# Redesigning a nanobody interface against PhoU

The target is the phosphate transport system regulatory protein PhoU from an unclassified Amycolatopsis.

Target sequence: MRTATSEQLARAAADLRRLARSTAAAMERASVALAEADAALADEIVADSVRLDREREELARKAPGLRAPAVTVLATIHALTELERMSLLALAVARAVQRCYPHPVLPHELTPDFVEMGRIAVWLAELTAGTGEVRSLISIEDDLDDLRRIVADVRNRCDGTAVADVVLLSRHYERFADHAVLLGRLMKSAVPRSQATGTAA

Starting nanobody, numbered sequentially along the chain: QVKLEESGGGLVQAGGSLRLSCAASGSTFSNYTMGWFRQAPGKEREFVADIGGRNDFTYYADSVKGRFTIYRDNYKNTVYLQMNSLKPEDTAVYYCNANRRAKGLNYWGQGTQVTVSS

Folding the sequences together gives this model.
Amino acid sequence: MRTATSEQLARAAADLRRLARSTAAAMERASVALAEADAALADEIVADSVRLDREREELARKAPGLRAPAVTVLATIHALTELERMSLLALAVARAVQRCYPHPVLPHELTPDFVEMGRIAVWLAELTAGTGEVRSLISIEDDLDDLRRIVADVRNRCDGTAVADVVLLSRHYERFADHAVLLGRLMKSAVPRSQATGTAA
Amino acid sequence: QVKLEESGGGLVQAGGSLRLSCAASGSTFSNYTMGWFRQAPGKEREFVADIGGRNDFTYYADSVKGRFTIYRDNYKNTVYLQMNSLKPEDTAVYYCNANRRAKGLNYWGQGTQVTVSS
């Protein structure tokens, strides 16, 4: 009975981490598809989103019934909401590639900026999935600031209405990163850790 | 061109103290994670301590906790490692590191020798 309750909570935590990693992978693939104008990869991302949605919804149905402190249950439900928002942003990037086929979405001169934004956004999401070293968490706010600077730079370089879709896409990367950082905070409550955390001096 | 220059190494008796410095030039490093690694003869390079860019969040290897203190002066673009209660097993070349892993940026200094005699 106690073992079954502990096992149920452990499985939910493992499922939440797996969903977070799958969401980071979706954004990584979407960013590659955008940079390379790869509509076939975009098609795969859109198709895979159906399975990811079902898995997330299944955990969302189970979360209220978890035998855990109320703060843990609420954090789990909120984390699943953040994962949904992140998944929708990755999907929006993939759909932009599909929409513009056979033409690239990005002007050539902006592709390096989007590659860098993607690297940072995916890095932040992977940290929340628990795949990075714990001491790497100390750079989260600096990494987010770097991404925001690139977004601002893209906005300043894109004047006029002809590039509005590119500016919107850069904001998708920013929003994805913002949600990833919030998800990391929620997962501390949703997935209790026995390991020491870093300290602020 | 980005450069990291370590100093403050040397020979010291067990139980003694040293302060290592790492001066950064060629770029502002206020938002880089700065750290110290060390490599003893015949061993792999190992982590010693990290300090965050815009916060004072620090991380230490278990072998140095309570004895070593990392801190930085962003105005001088310099990170320090205060090493107290030194032991012979602390003998190594100490390397300064500056990184923004999310951006794929990673820089190393040339190293400074620390030797702790029995």

Every structure and binding outcome here comes from computation, and none has been measured.

## Around the CDR2 loop

The first mutant, R54→I, is predicted to diminish binding relative to the starting design, our initial baseline. The nanobody's R54 sits in CDR2, where it forms salt bridges with target D142 and D145. It also packs against D142 and hydrogen bonds to it through the backbone, though it lies near the like-charged target R149. The mutant cannot be placed on the target with confidence, plausibly because isoleucine offers those acids no charge to pair with.

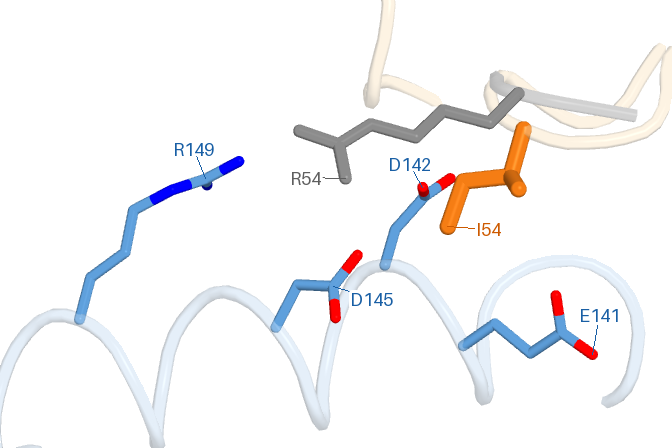
R54→I laid onto the earlier pose near target D142, D145 and R149, with the old side chain gray, the new one orange and target residues blue. Throughout, dashed lines are the polar contacts of just the one model drawn; the text goes by what most predictions agree on, which may be fewer bonds.

With G53→D + F57→H + K103→H, predicted binding is reduced. In the baseline's CDR2, G53 grazes target D142 and F57 rests on target I138, while K103 in CDR3 pairs with target E116 and D146. No reliable pose emerges for the mutant. An aspartate beside an acid, a more polar ring against isoleucine and a mostly uncharged histidine replacing lysine could each contribute.

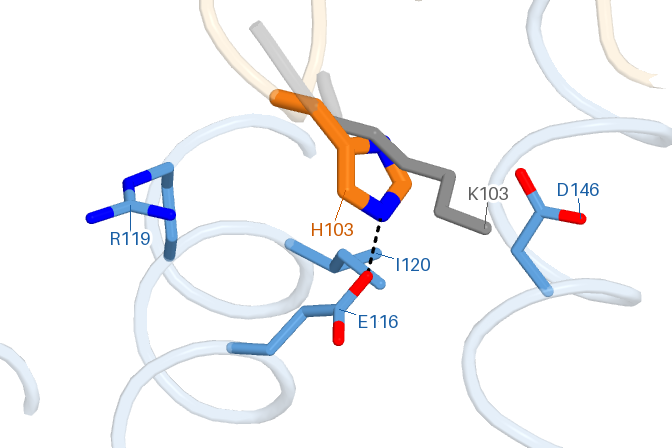
K103→H with target E116, R119, I120 and D146.

R54→Y is also predicted to be deleterious, and its binding mode is uncertain. Tyrosine is large and can donate a hydrogen bond, but it cannot reproduce arginine's salt bridges to target D142 and D145. Together with the isoleucine result, this suggests that charge matters more here than bulk.

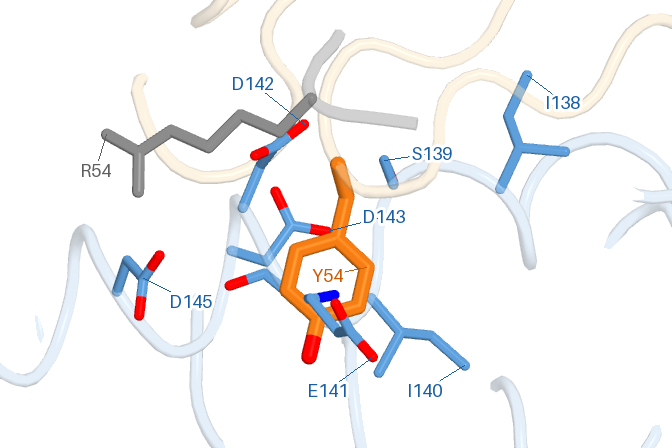
R54→Y overlaid on the earlier pose, near target E141, D142 and D145.

## The CDR3 and CDR2 side chains

Predicted binding is reduced for R100→H + A102→I + K103→L, all in CDR3. The baseline's R100 forms salt bridges with target D143 and D146, packs on D142 and hydrogen bonds to that residue's backbone. A102 nestles against target I120, W123 and D143. The mutant, which has no dependable pose, gives up positive charge at 100 and 103 while enlarging 102, so the cause could be electrostatic, steric or both.

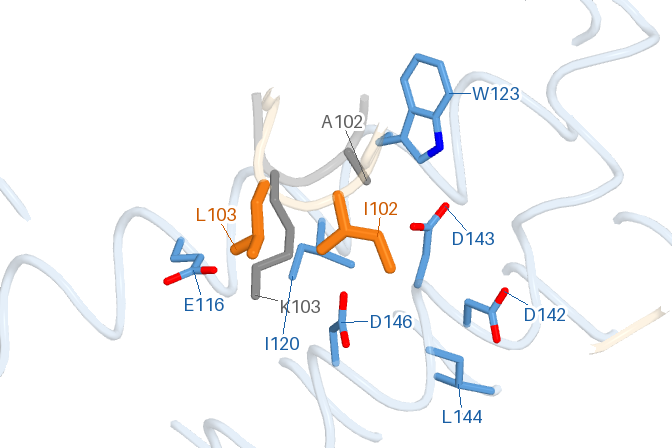
A102→I and K103→L laid onto the earlier pose beside target E116, I120, W123 and D146.

R54→K + F57→L is predicted to boost binding, and this mutant becomes the baseline. K54 keeps the packing and backbone hydrogen bond with target D142, along with the salt bridge to D145. It loses the salt bridge to D142, but also the close approach to target R149. L57 packs on target I138 as phenylalanine did. Less repulsion or a better hydrophobic fit could explain the gain, and the pair cannot tell us which.

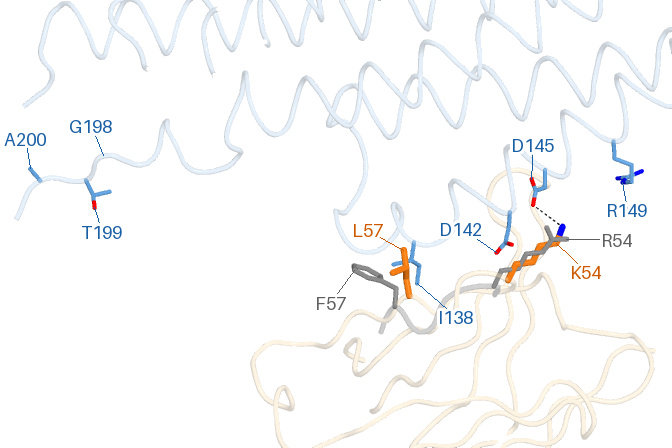
R54→K and F57→L with target I138, D142, D145 and R149.

G52→A + A102→F is predicted to diminish binding sharply. The baseline's G52, in CDR2, only brushes target I138 and D142, whereas A102 already lies against target I120, W123 and D143. The model finds no convincing arrangement for the mutant. Crowding by the phenyl ring is a reasonable guess, though the effect of alanine at 52 cannot be separated from it.

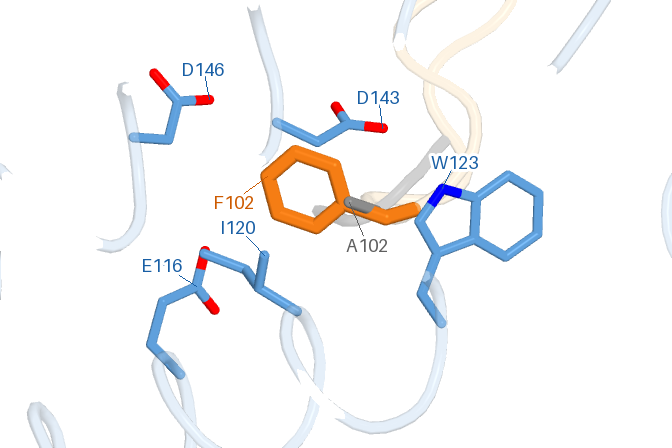
A102→F among target I120, W123 and D143.

On its own, R100→T is predicted to be strongly deleterious. In the current baseline, R100 reaches from CDR3 to form a salt bridge with target D146. Threonine is short and neutral, and the mutant's placement becomes unreliable, which suggests that this ion pair helps anchor the loop.

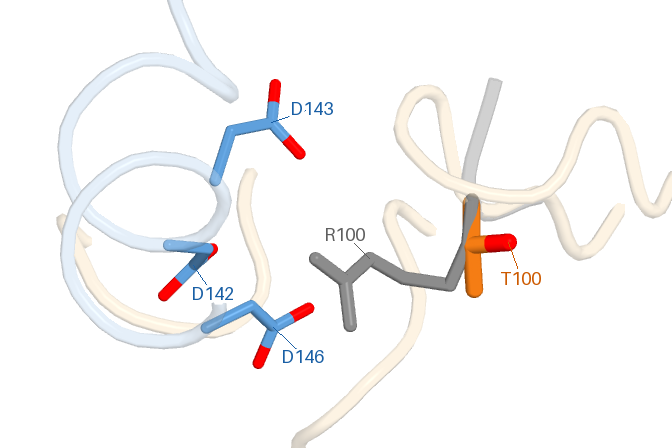
R100→T superimposed on the earlier pose, with target D142, D143 and D146.

## Contacts along the target's 135–146 stretch

For T33→P + K54→F + N55→S, predicted binding is greatly reduced. In the baseline, T33 of CDR1 packs on target I138, N55 of CDR2 hydrogen bonds to that residue's backbone, and K54 pairs with target D145. The mutant has no well-defined pose. Removing the charge at 54 fits the earlier results there, but proline may also strain the backbone, and serine may not reach as far as asparagine.

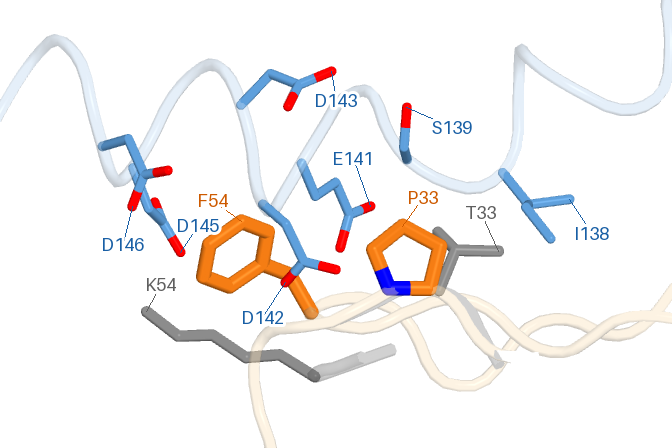
K54→F and T33→P laid onto the earlier pose near target I138, S139, D142 and D145.

The CDR3 pair R101→P + K103→R is predicted to diminish binding severely. The baseline's R101 packs against target W123 despite the nearby positive charge of target R135, and K103 forms a salt bridge with target E116. Where the mutant would sit is unclear. Proline removes a long side chain and constrains the loop, making it a likelier culprit than the conservative substitution at 103, although this mutant alone cannot show that.

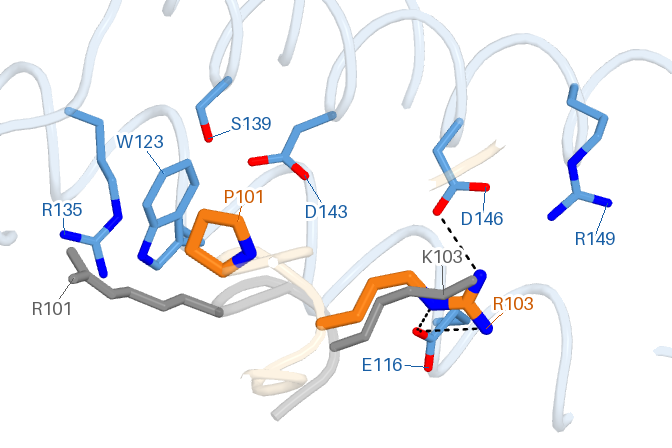
K103→R and R101→P with target E116, W123, R135 and D146.

N31→Y + G53→N + Y59→D is predicted to be highly deleterious. Before the substitutions, N31 in CDR1 makes glancing contact with target D142 and D146, the backbone of G53 hydrogen bonds to D142, and Y59 in CDR2 packs on target R135. Afterward, no trustworthy complex is predicted. Aspartate might seem a natural partner for arginine, but it gives up tyrosine's broad packing surface, and either of the other substitutions could also be responsible.

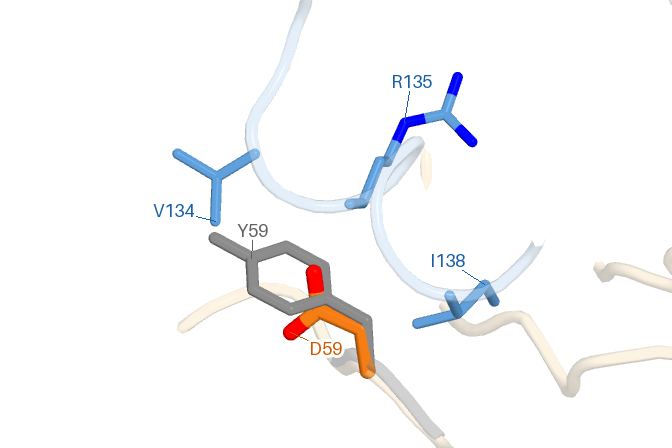
Y59→D overlaid on the earlier pose beside target V134, R135 and I138.

With N55→F + L57→Y + R100→K, predicted binding is again much reduced, and the pose is unresolved. Phenylalanine cannot make N55's side-chain hydrogen bond to the backbone of target I138, and tyrosine puts a larger, more polar group where L57 packs on that residue. Lysine retains the charge that R100 presents to target D146, so suspicion falls more naturally on the two new CDR2 rings.

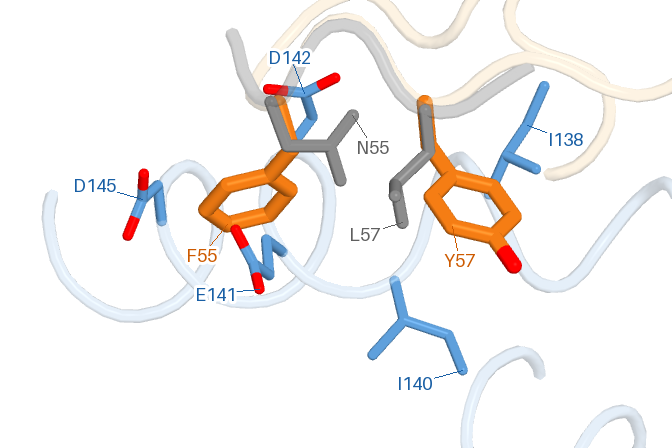
L57→Y and N55→F laid onto the earlier pose near target I138, E141 and D142.

## Positions 100 to 103 and the base of CDR2

K103→R alone leaves predicted binding essentially unchanged, so the baseline keeps its lysine. Arginine preserves the salt bridge to target E116 and adds packing against E116 and I120, without a clear benefit. Either basic residue appears to serve here, which points further toward proline as the problem in R101→P + K103→R.

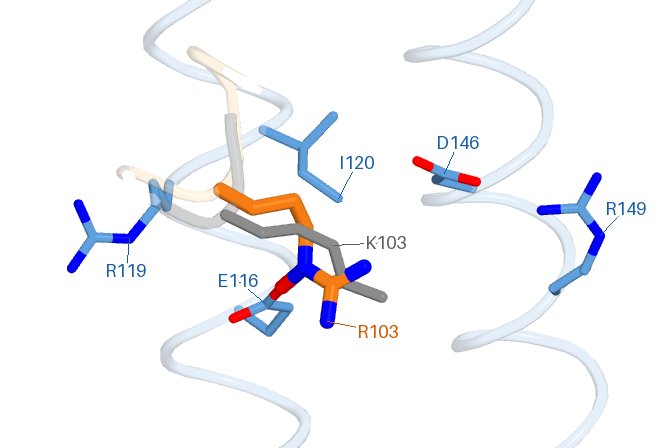
K103→R with target E116, R119, I120 and D146.

R100→Q is predicted to diminish binding substantially. Glutamine is longer than threonine and a capable hydrogen bonder, yet this mutant also lacks a credible pose. Neither neutral residue can replace R100's salt bridge to target D146, so positive charge looks like the missing ingredient.

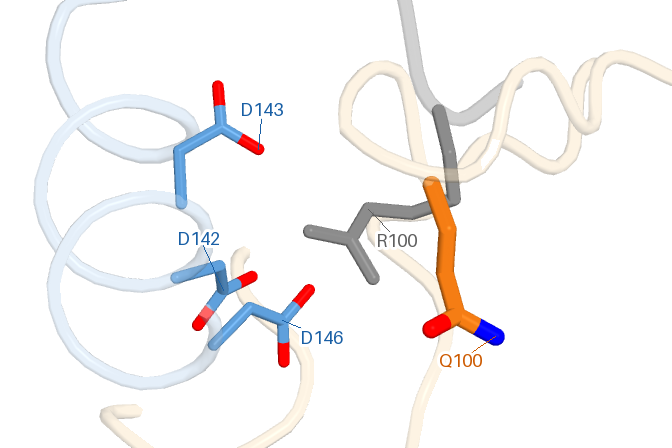
R100→Q beside target D142, D143 and D146.

Predicted binding is heavily reduced by I51→P + G53→I. The baseline's I51 has only marginal contact with target I138, while G53 brings the CDR2 backbone close enough to hydrogen bond with target D142. The mutant cannot be docked with any certainty. Proline could distort the strand entering the loop, and a branched side chain at 53 could obstruct that close approach.

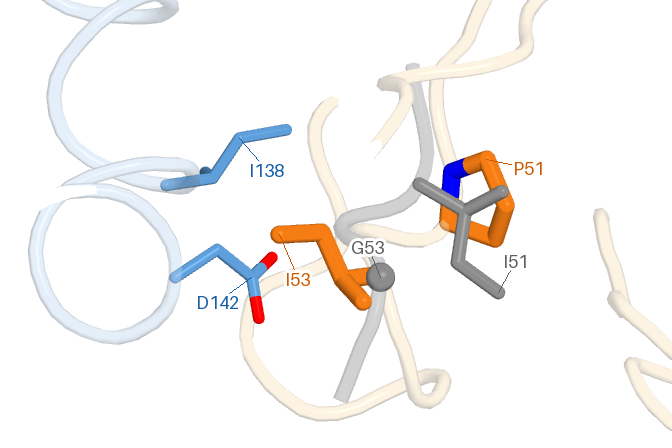
G53→I and I51→P superimposed on the earlier pose, with target I138 and D142.

The single substitution R101→W is predicted to be very deleterious. Tryptophan removes the like-charge pairing of the nanobody's R101 with target R135 and could in principle stack on target W123, but no secure pose results. The baseline contacts do not fully explain this. A flexible, polar side chain may simply fit this spot better than a rigid ring.

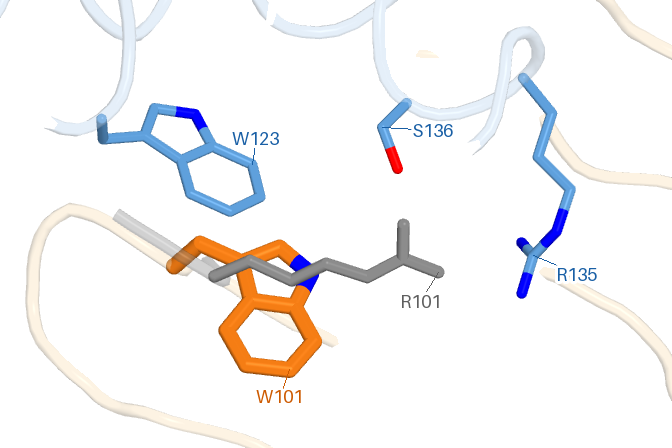
R101→W laid onto the earlier pose among target W123, R135 and S136.

K103→W is likewise predicted to diminish binding markedly, leaving the nanobody's position in doubt. Tryptophan cannot form K103's salt bridge with target E116. Since arginine is tolerated, the trouble is probably lost charge, the bulky ring or both.

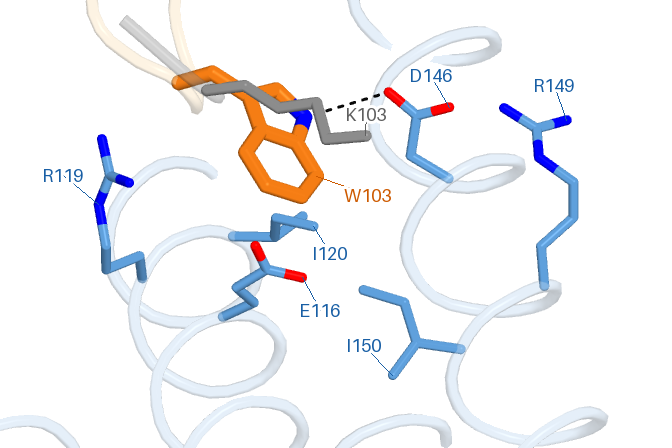
K103→W with target E116, R119, I120 and D146.

## Around target D146 and R149

For N31→H + G52→S + K103→R, predicted binding is improved, and all three substitutions enter the baseline. H31 packs on target R149, where asparagine only skimmed D142 and D146. S52 turns glycine's light touch on target I138 into real packing. R103 pairs with target D146 in place of E116 and makes a backbone hydrogen bond with target R119.

Elsewhere, the nanobody's K54 shifts its packing from target D142 to D145, while T33 and N55 lose their contacts with target I138. Because K103→R was neutral alone, the gain probably involves H31, S52 or the combination, but neither of those is tested separately.

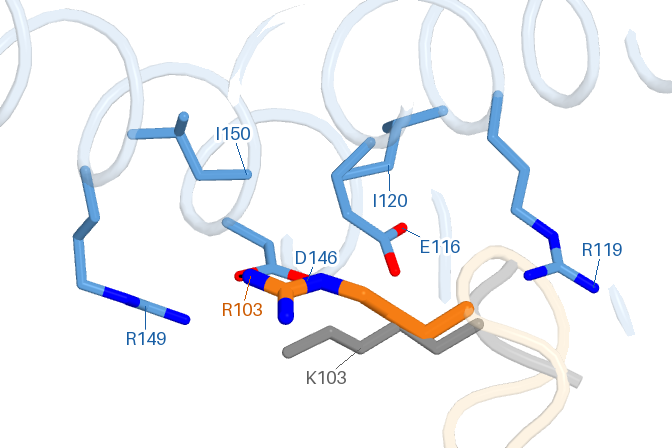
K103→R near target E116, R119, D146 and R149.

R100→K is predicted to be beneficial, and it is carried forward. Lysine keeps the salt bridge to target D146 and now packs against it too, although it comes near the like-charged target R149. The nanobody's R103 also gains packing on target I120. Unlike threonine and glutamine, lysine preserves the charge, and its slimmer tip may let CDR3 settle more closely. Its earlier appearance in a poorly performing mutant probably reflects the accompanying substitutions or the different background.

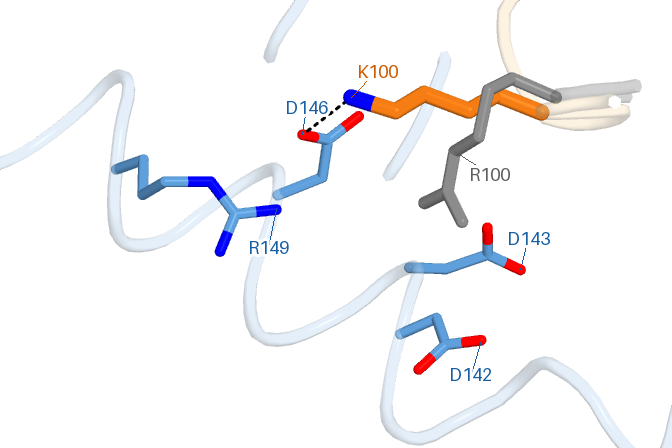
R100→K with target D142, D143, D146 and R149.

## What PhoU asks of a binder

The best design overall carries N31→H + G52→S + R54→K + F57→L + R100→K + K103→R. Its predicted binding is greatly improved over the start, and its interface is modelled with confidence.

Final sequence: QVKLEESGGGLVQAGGSLRLSCAASGSTFSHYTMGWFRQAPGKEREFVADISGKNDLTYYADSVKGRFTIYRDNYKNTVYLQMNSLKPEDTAVYYCNANKRARGLNYWGQGTQVTVSS

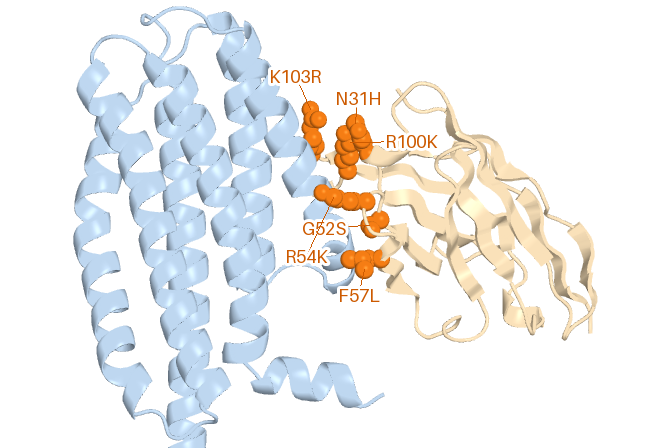
The final complex, with the target pale blue, the nanobody pale orange and side chains that differ from the start shown as orange spheres.

Above all, the predictions favor positive side chains at nanobody positions 54, 100 and 103, facing the target's acidic helical surface. K54 pairs with target D145, K100 with D146, and R103 with E116 and D146. Lysine has the edge at 100, while either lysine or arginine looks acceptable at 103.

Around those charges, the predictions favor modestly sized packing residues: S52 and L57 on target I138, H31 on target R149, and A102 against target I120 and W123. Glycine at 53 keeps a backbone hydrogen bond to target D142. The evidence for these choices is weaker, since each position changed only alongside others.

Arginine is favored at 101, where it packs on target W123, hydrogen bonds to S136 and, in the final model, forms a salt bridge with E133. Target R135 is held by the nanobody's F47, D50 and Y59, though the first two were never varied.

The predictions argue most clearly against neutral replacements at 54, 100 and 103, and against tryptophan at 101. Prolines at 33, 51 or 101, larger residues at 53 or 102, and replacements for N55 also call for caution, as they appear only in combinations predicted to diminish binding.